# Reading a nanobody interface, substitution by substitution

The target is an N-acetyltransferase domain-containing protein.

Target sequence: MCFVPYYKVNHCEEAFAWYQDVNLVYLVDGVKLPYSQATLEAMYSYLDRHGELFWIEVKEKGEWFPIGDITLSQDNLPIVIGNSAYQHRGLGKKILSALIELARVKGWKELRVKEIYTYNHASRRCFKSLGFVENGATEKGRSFILELV

Starting nanobody, numbered sequentially rather than by an antibody scheme: QVQLQESGGGLVQPGGSLRLSCAASGRTFSYYAMGWFRQAPGKGREFVASISADGSSTDYTDSVKGRFTISRDNAKNTMYLQMNNLKPEDTATYYCARGLFIRGSRSSDEYDHWGQGTQVTVSS

Modelled complex:
């Protein structure tokens, strides 16, 4: 598994397929509505401007392919494992651990998550397992923080 | 290129009501969340309310919860803000905005198109 810096022409077709899953979109955005192509492009453009956007790639049978996207930023940490075959396999914790280490190397003092929805139990457990603590109530869930120093 | 036009502003007594409308051009209205922001003289633009692309999810700033209701009619390319029990503190220029995403946001930088604004004045 590795993080590949976002490049618009890489893996857009795979990513579009992930965001057609309304159950995944509900966990991410709180709306059961598949992304249009325009929405997908707007999301990645925003994330690339406001953080470090990566593809998550895995190697199988000698080939690398994307399974999700992540963004490292000081005010939020979006993590999406879009390929269903790789969901619920403990990869979220490994991915988040690697992001935490990257933030430490960059000399950051803390990491924040703006909101994890109350019904997104897997995400909540994953962040808490790595030391994130609740930082306040939000409209549809809770915010989280991790002190790095 | 989407264009947004607000209407329904005006002068109202404290405790009164107004209904703002935001008409959007184009055929992609239902792809995007929408929001209402407001700006009082000498202050920054502040979040009022947002609604998801399909209308299923809404968010409000604390000072308007229970008094304001955001809604949308995707068949008419229109978003609304019903404002009840208006207070002098609600006096501002109100702007509609189209979001980048299907979910709403409190952050103005997640919106890429803005209307010209409509004035709401609540005068005691």
């Amino acid at each position: 598994m590795c993080f590949v810096p976002y490049y618009k022409v890489n893996h857009c077709e795979e990513a579009f397929a992930w965001y057609q899953d309304v159950n995944l979109v509900y966990l991410v955005d709180g709306v059961k509505l598949p992304y249009s192509q325009a929405t997908l492009e707007a999301m990645y453009s925003y994330l690339d401007r406001h953080g470090e956007l990566f593809w998550i790639e895995v190697k199988e049978k000698g080939e690398w392919f994307p399974i999700g996207d992540i963004t490292l930023s000081q005010d939020n940490l979006p993590i999406v494992i879009g390929n269903s075959a790789y969901q619920h396999r403990g990869l979220g914790k490994k991915i988040l651990s690697a992001l935490i280490e990257l933030a430490r190397v960059k000399g950051w003092k803390e990491l924040r998550v703006k909101e994890i929805y109350t019904y997104n139990h897997a995400s909540r457990r994953c962040f808490k397992s790595l030391g994130f603590v609740e930082n306040g109530a939000t409209e549809k869930g809770r915010s989280f923080i991790l002190e790095l120093v | 290129q989407v264009q947004l036009q607000e209407s329904g502003g005006g002068l109202v007594q404290p405790g009164g009501s107004l209904r703002l409308s935001c008409a959007a051009s184009g055929r992609t209205f239902s792809y995007y969340a929408m929001g209402w922001f407001r700006q009082a003289p000498g202050k920054g633009r502040e979040f009022v309310a947002s609604i998801s692309a399909d209308g299923s999810s809404t968010d409000y700033t604390d000072s308007v919860k229970g008094r304001f209701t955001i809604s949308r009619d995707n068949a008419k390319n229109t978003m609304y803000l019903q404002m009840n029990n208006l207070k002098p503190e609600d006096t501002a220029t109100y702007y509609c905005a189209r979001g980048l995403f299907i979910r709403g946001s409190r952050s103005s930088d997640e919106y890429d198109h803005w209307g010209q604004g409509t004035q709401v004045t609540v005068s005691s």

Every structure and binding verdict here comes from computation, not experiment.

## CDR1 and CDR3 along the target helix

Q: Does Y31D, in the nanobody's CDR1, qualify as a substitution that improves predicted binding?

A: It qualifies. The tyrosine only grazes target S36 and T39, while aspartate hydrogen-bonds to S36 and forms a backbone hydrogen bond with T39. A short polar side chain seems to suit this junction of loop and helix, even though links to target E139 and K140 are lost elsewhere. This variant becomes the parent, the design that subsequent trials build on.

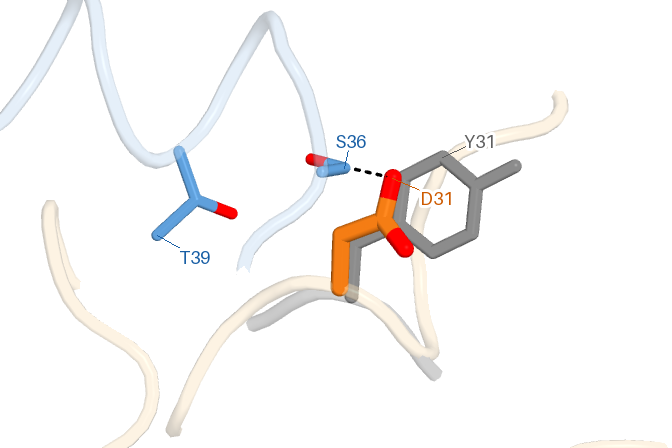
Y31D beside target S36 and T39, with the old side chain gray, the new one orange and target residues blue. In every panel, a dashed line is a polar contact in that particular model; the text counts only contacts that most of the models share.

Q: Does L100Y, in CDR3, outperform the parent at predicted binding?

A: Yes, by a wide margin. Leucine rests against target Y46, whereas tyrosine covers both A42 and Y46, probably because its flat ring spans more of the helix face. Binder I102 also reaches target T39, and binder D109 gains a hydrogen bond to Y46. L100Y is carried forward.

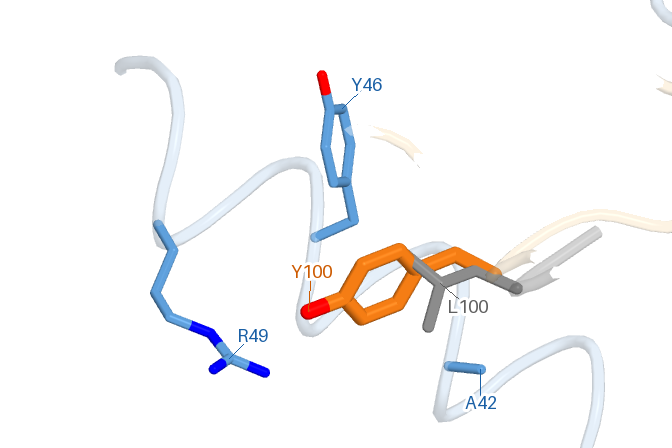
L100Y with target A42, Y46 and R49.

Q: Is Y100W predicted to be a gain-of-affinity substitution?

A: No, modelled affinity falls sharply. Tryptophan keeps target A42 and Y46 and adds M43, but its neighbors shift. Binder F101 leaves Y46 for target D29, Y35 and T39, binder I102 loses target L33, and binder D31 loses its backbone bond with T39. The double ring may be too bulky to fit without disturbing the loop. Y100 stays.

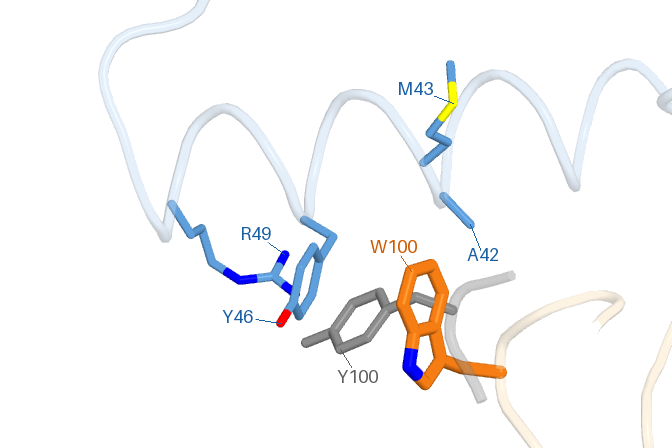
Y100W with target A42, M43, Y46 and R49.

Q: Is predicted binding preserved, improved or reduced following I102L in CDR3?

A: Greatly reduced. Isoleucine nestles among target D29, V31, L33, Y35 and T39. Leucine keeps all but the D29 packing, which gives way to a backbone hydrogen bond, and binder D109 loses its bond to target Y46. These modest shifts do not readily explain so large a drop. The parent keeps I102.

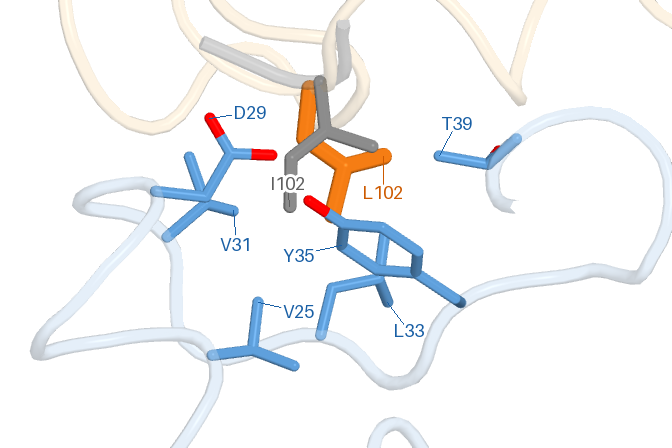
I102L amid target V25, D29, V31, L33, Y35 and T39.

Q: Is the CDR1 reversion D31Y predicted to be better, worse or a tie?

A: Far worse. The parent's aspartate bonds with target S36 and T39, but with tyrosine back, no reliable bound arrangement emerges. Losing that polar anchor is a plausible cause, although the starting design does dock with Y31, so the surrounding sequence seems to matter. D31 is retained.

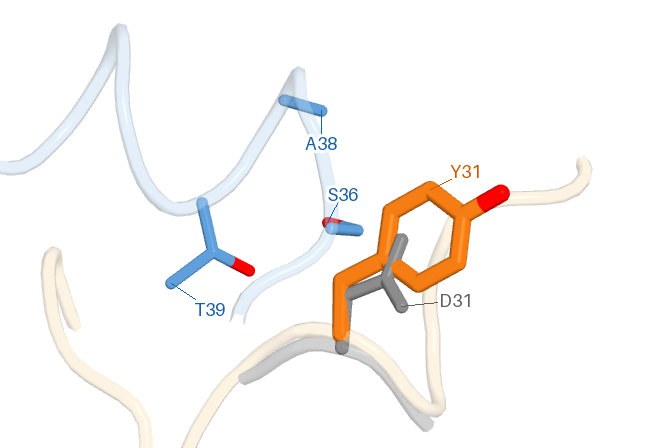
D31Y near target S36, A38 and T39.

Q: Does D109A, farther along CDR3, count as an improvement in computed binding?

A: It doesn't; computed binding goes down. Aspartate hydrogen-bonds to target Y46, while alanine has no polar group to offer and hardly reaches the ring. Binder Y32 settles against target T39, apparently without making up the difference. The substitution is dropped.

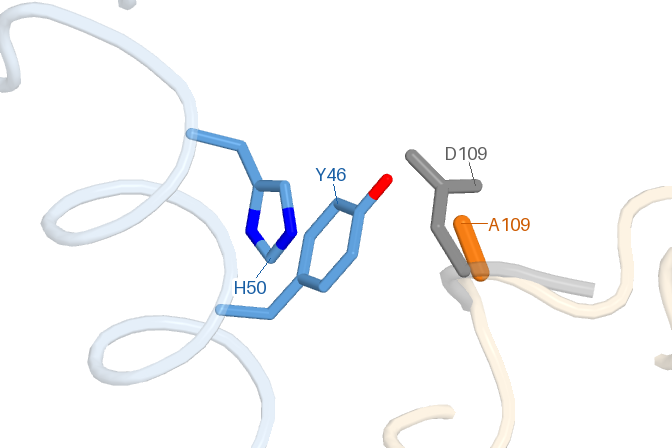
D109A with target Y46 and H50.

Q: Is the CDR3 variant F101E expected to bind better than the parent?

A: No, it falls far short. Phenylalanine lies against target M43 and Y46, and the glutamate variant cannot be placed on the target with confidence. The likely problem is replacing a broad nonpolar ring with a charge that prefers water. F101 remains.

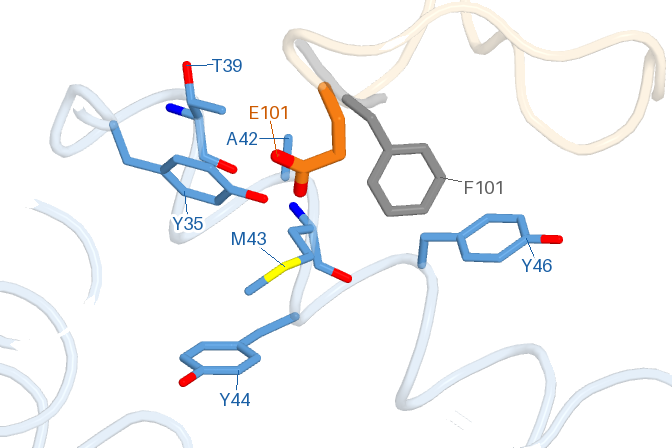
F101E, overlaid on the parent's pose, with target Y35, T39, A42, M43 and Y46.

Q: Does Y32F, in CDR1, bring a gain in modelled affinity?

A: Yes, modelled affinity improves. Tyrosine only skims target A38, T39 and A42, but phenylalanine packs against all of them. Removing the hydroxyl probably lets the ring settle onto this methyl-rich patch. Binder D54 also picks up target L33. The bond from binder D109 to target Y46 disappears, so it is evidently dispensable here. This variant is the new parent.

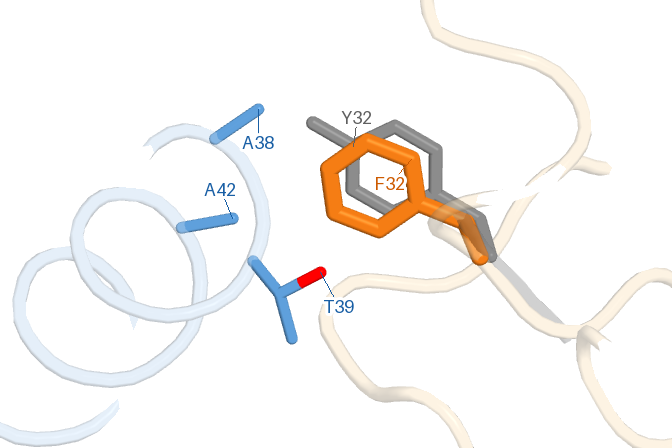
Y32F against target A38, T39 and A42.

## The V31–Y35 loop and its surroundings

Q: With binder F32 in place, does I102L preserve, improve or reduce predicted binding?

A: It roughly preserves it. This time leucine keeps all of isoleucine's partners, target D29, V31, L33, Y35 and T39. Both it and binder R103 add backbone hydrogen bonds with D29, while binder S52 loses target V31. The same substitution was costly before, a reminder that an outcome belongs to its parent. With no gain, I102 stays.

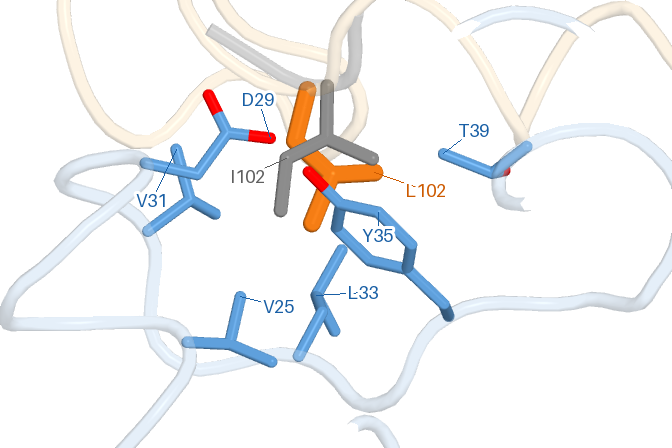
I102L in the F32 parent, amid target V25, D29, V31, L33, Y35 and T39.

Q: Which tag do the predictions give F32T in CDR1: better, worse or tie?

A: Worse. Phenylalanine covers target A38, T39 and A42, whereas threonine makes no lasting contact, presumably because it is too short. Binder Y100 also loses A42, hinting that the two rings support each other on the helix. F32 is kept.

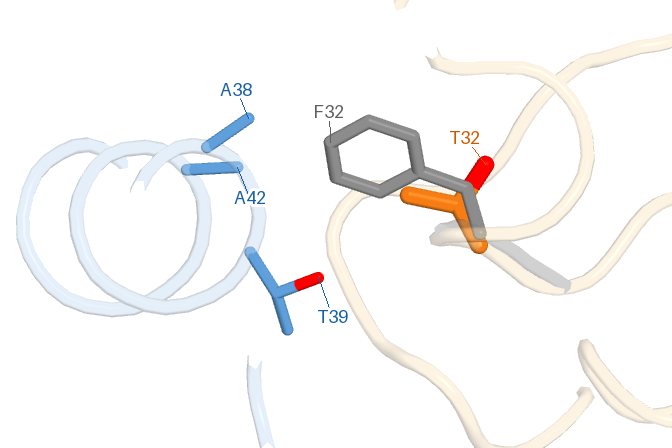
F32T with target A38, T39 and A42.

Q: Does S57Q, in CDR2, qualify as a predicted improvement?

A: It doesn't; predicted binding is flat. Serine and glutamine both hydrogen-bond to target K140. A flexible lysine can likely meet either a short or a long polar partner, so extra reach adds little. The parent is unchanged.

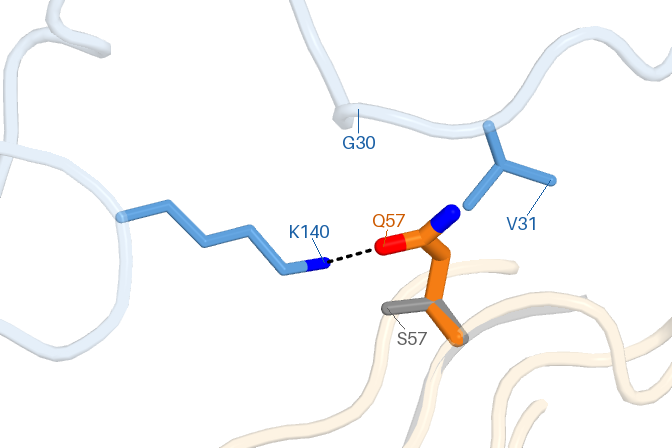
S57Q near target G30, V31 and K140.

Q: Does the CDR2 variant S52R beat the parent at modelled binding?

A: No, it underperforms badly. Serine sits against target V31. Arginine keeps that contact and bonds to the backbone of target G30, but it brings a positive charge close to target K140, which loses its bond with binder S57. Repulsion and crowding probably outweigh the new bond. S52 stays.

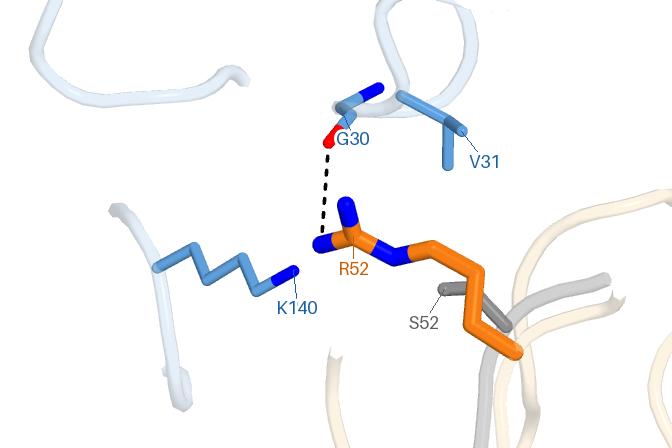
S52R near target G30, V31 and K140.

Q: Is S30G, in CDR1, expected to raise affinity?

A: No, predicted affinity is essentially unchanged. Serine and glycine alike just brush target L33, so the side chain seems to contribute little at this edge of the interface. The substitution is not adopted.

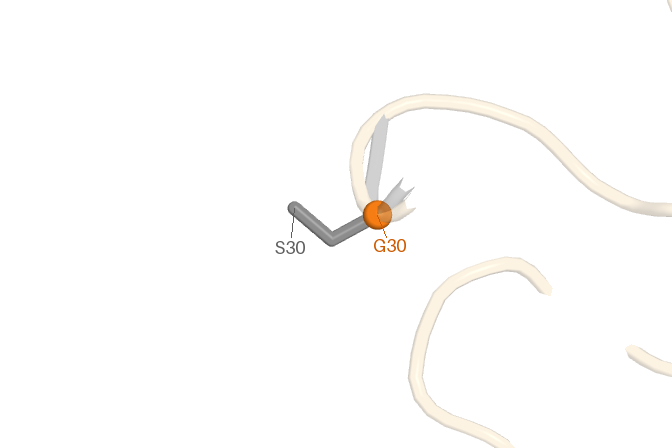
S30G, with no target residue near enough to be drawn.

Q: Is computed binding preserved, improved or reduced after I102Y in CDR3?

A: Heavily reduced. Tyrosine keeps isoleucine's partners, adds target V25 and P34, and hydrogen-bonds to the backbone of target P34 and S36. The only contact lost is between binder S52 and target V31. The ring may strain a site better shaped for an aliphatic side chain, but the contacts alone do not account for the result. I102 remains.

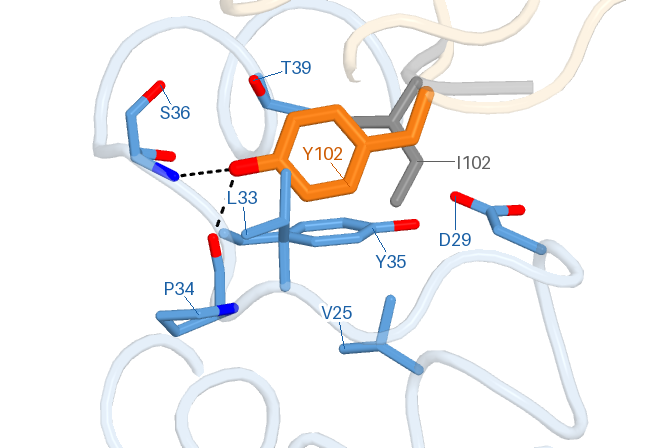
I102Y amid target V25, D29, L33, P34, Y35, S36 and T39.

Q: Better, worse or tie: what is predicted for S57T in CDR2?

A: A tie. Serine's hydrogen bond to target K140 is gone, and threonine only lightly touches target G30, V31 and K140. That bond therefore seems to be worth little on its own. The parent keeps S57.

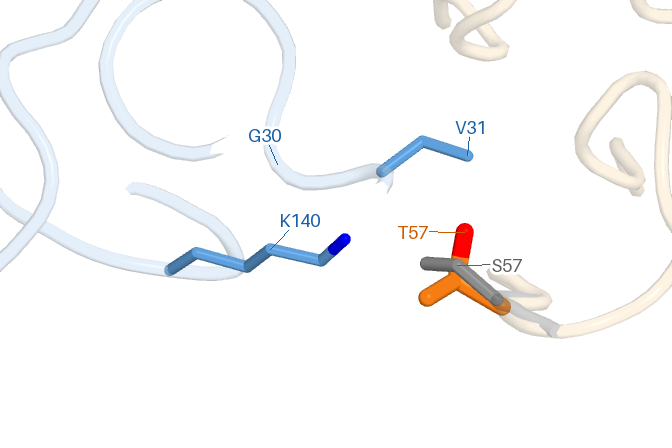
S57T near target G30, V31 and K140.

Q: Does I102A, in CDR3, earn a place by improving predicted binding?

A: It doesn't; predicted binding drops steeply. Where isoleucine fills the space among target D29, V31, L33, Y35 and T39, alanine scarcely reaches V31 and L33. Binder S52 and D54 lose their contacts with that loop too. A lone methyl group probably leaves the site underfilled, and I102 is retained.

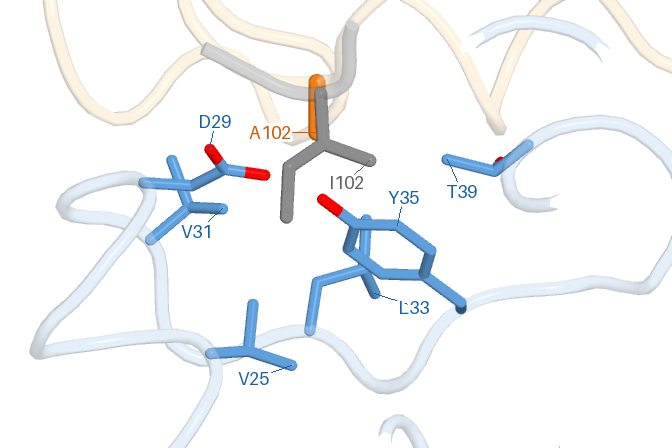
I102A amid target V25, D29, V31, L33, Y35 and T39.

## The charged rim

Q: Does D59Y, in CDR2, outperform the parent in the predictions?

A: No, they perform alike. Aspartate lies against target E139 despite their shared negative charge. Tyrosine removes that pairing, packs against target E139 and K140, and hydrogen-bonds to target E115. Binder K65 regains a salt bridge with E139 and binder D109 its bond to target Y46, while binder D54 loses target L33. The contacts look more favorable and leave the tie unexplained. D59 stays.

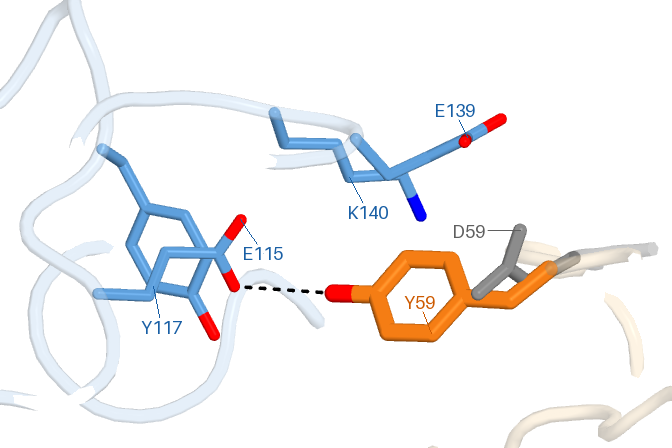
D59Y with target E115, Y117, E139 and K140.

Q: Is R103H, in CDR3, a gain-of-affinity substitution in the model?

A: No, modelled affinity holds about steady. Arginine packs against target D29 and forms a salt bridge with it. Histidine keeps the packing and offers a hydrogen bond instead, while binder D54 loses target L33. A polar partner for D29 appears sufficient, even without a full charge. R103 is kept.

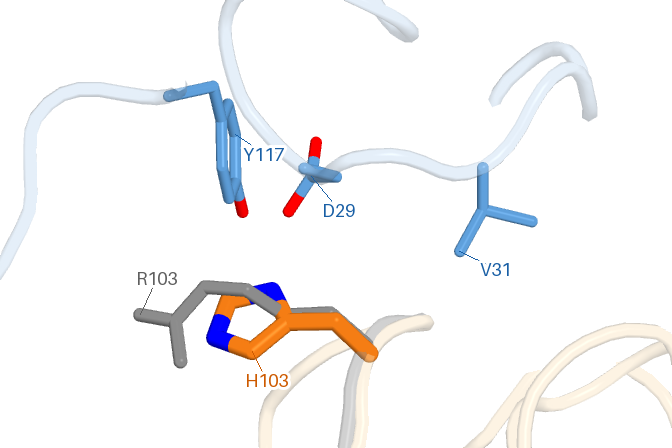
R103H with target D29, V31 and Y117.

## What this target wants

The best design carries Y31D, Y32F and L100Y. It has a confidently modelled interface and is predicted to bind far better than the starting nanobody.

Final sequence: QVQLQESGGGLVQPGGSLRLSCAASGRTFSDFAMGWFRQAPGKGREFVASISADGSSTDYTDSVKGRFTISRDNAKNTMYLQMNNLKPEDTATYYCARGYFIRGSRSSDEYDHWGQGTQVTVSS

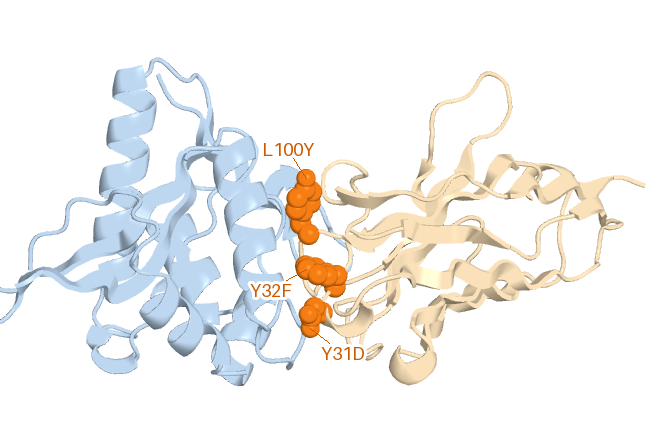
The whole final complex, with the target pale blue, the binder pale orange and the side chains that differ from the start as orange spheres.

The predictions favor single aromatic rings along the target helix running from A38 to Y46. On the binder, that means phenylalanine at 32 over A38, T39 and A42, tyrosine at 100 over A42 and Y46, and phenylalanine at 101 against M43 and Y46. Beside them, aspartate at binder position 31 provides a short polar anchor at target S36 and T39.

Binder position 102 calls for a medium-sized aliphatic side chain against target V31, L33 and Y35. Isoleucine is the safest choice, since leucine matches it in only one of the two parents tried. The predictions also favor keeping serine at 52 and aspartate at 109. Binder positions 30, 57, 59 and 103 tolerate the substitutions tried, without a clear gain.

The models argue against extra bulk, as with W100 or Y102, and against shrinking a packing residue, as with T32 or A102. They also disfavor tyrosine at 31, a negative charge at 101 and arginine at 52 next to target K140. On this surface, a side chain that fits without unsettling its neighbors seems to matter more than one that simply touches more of the target.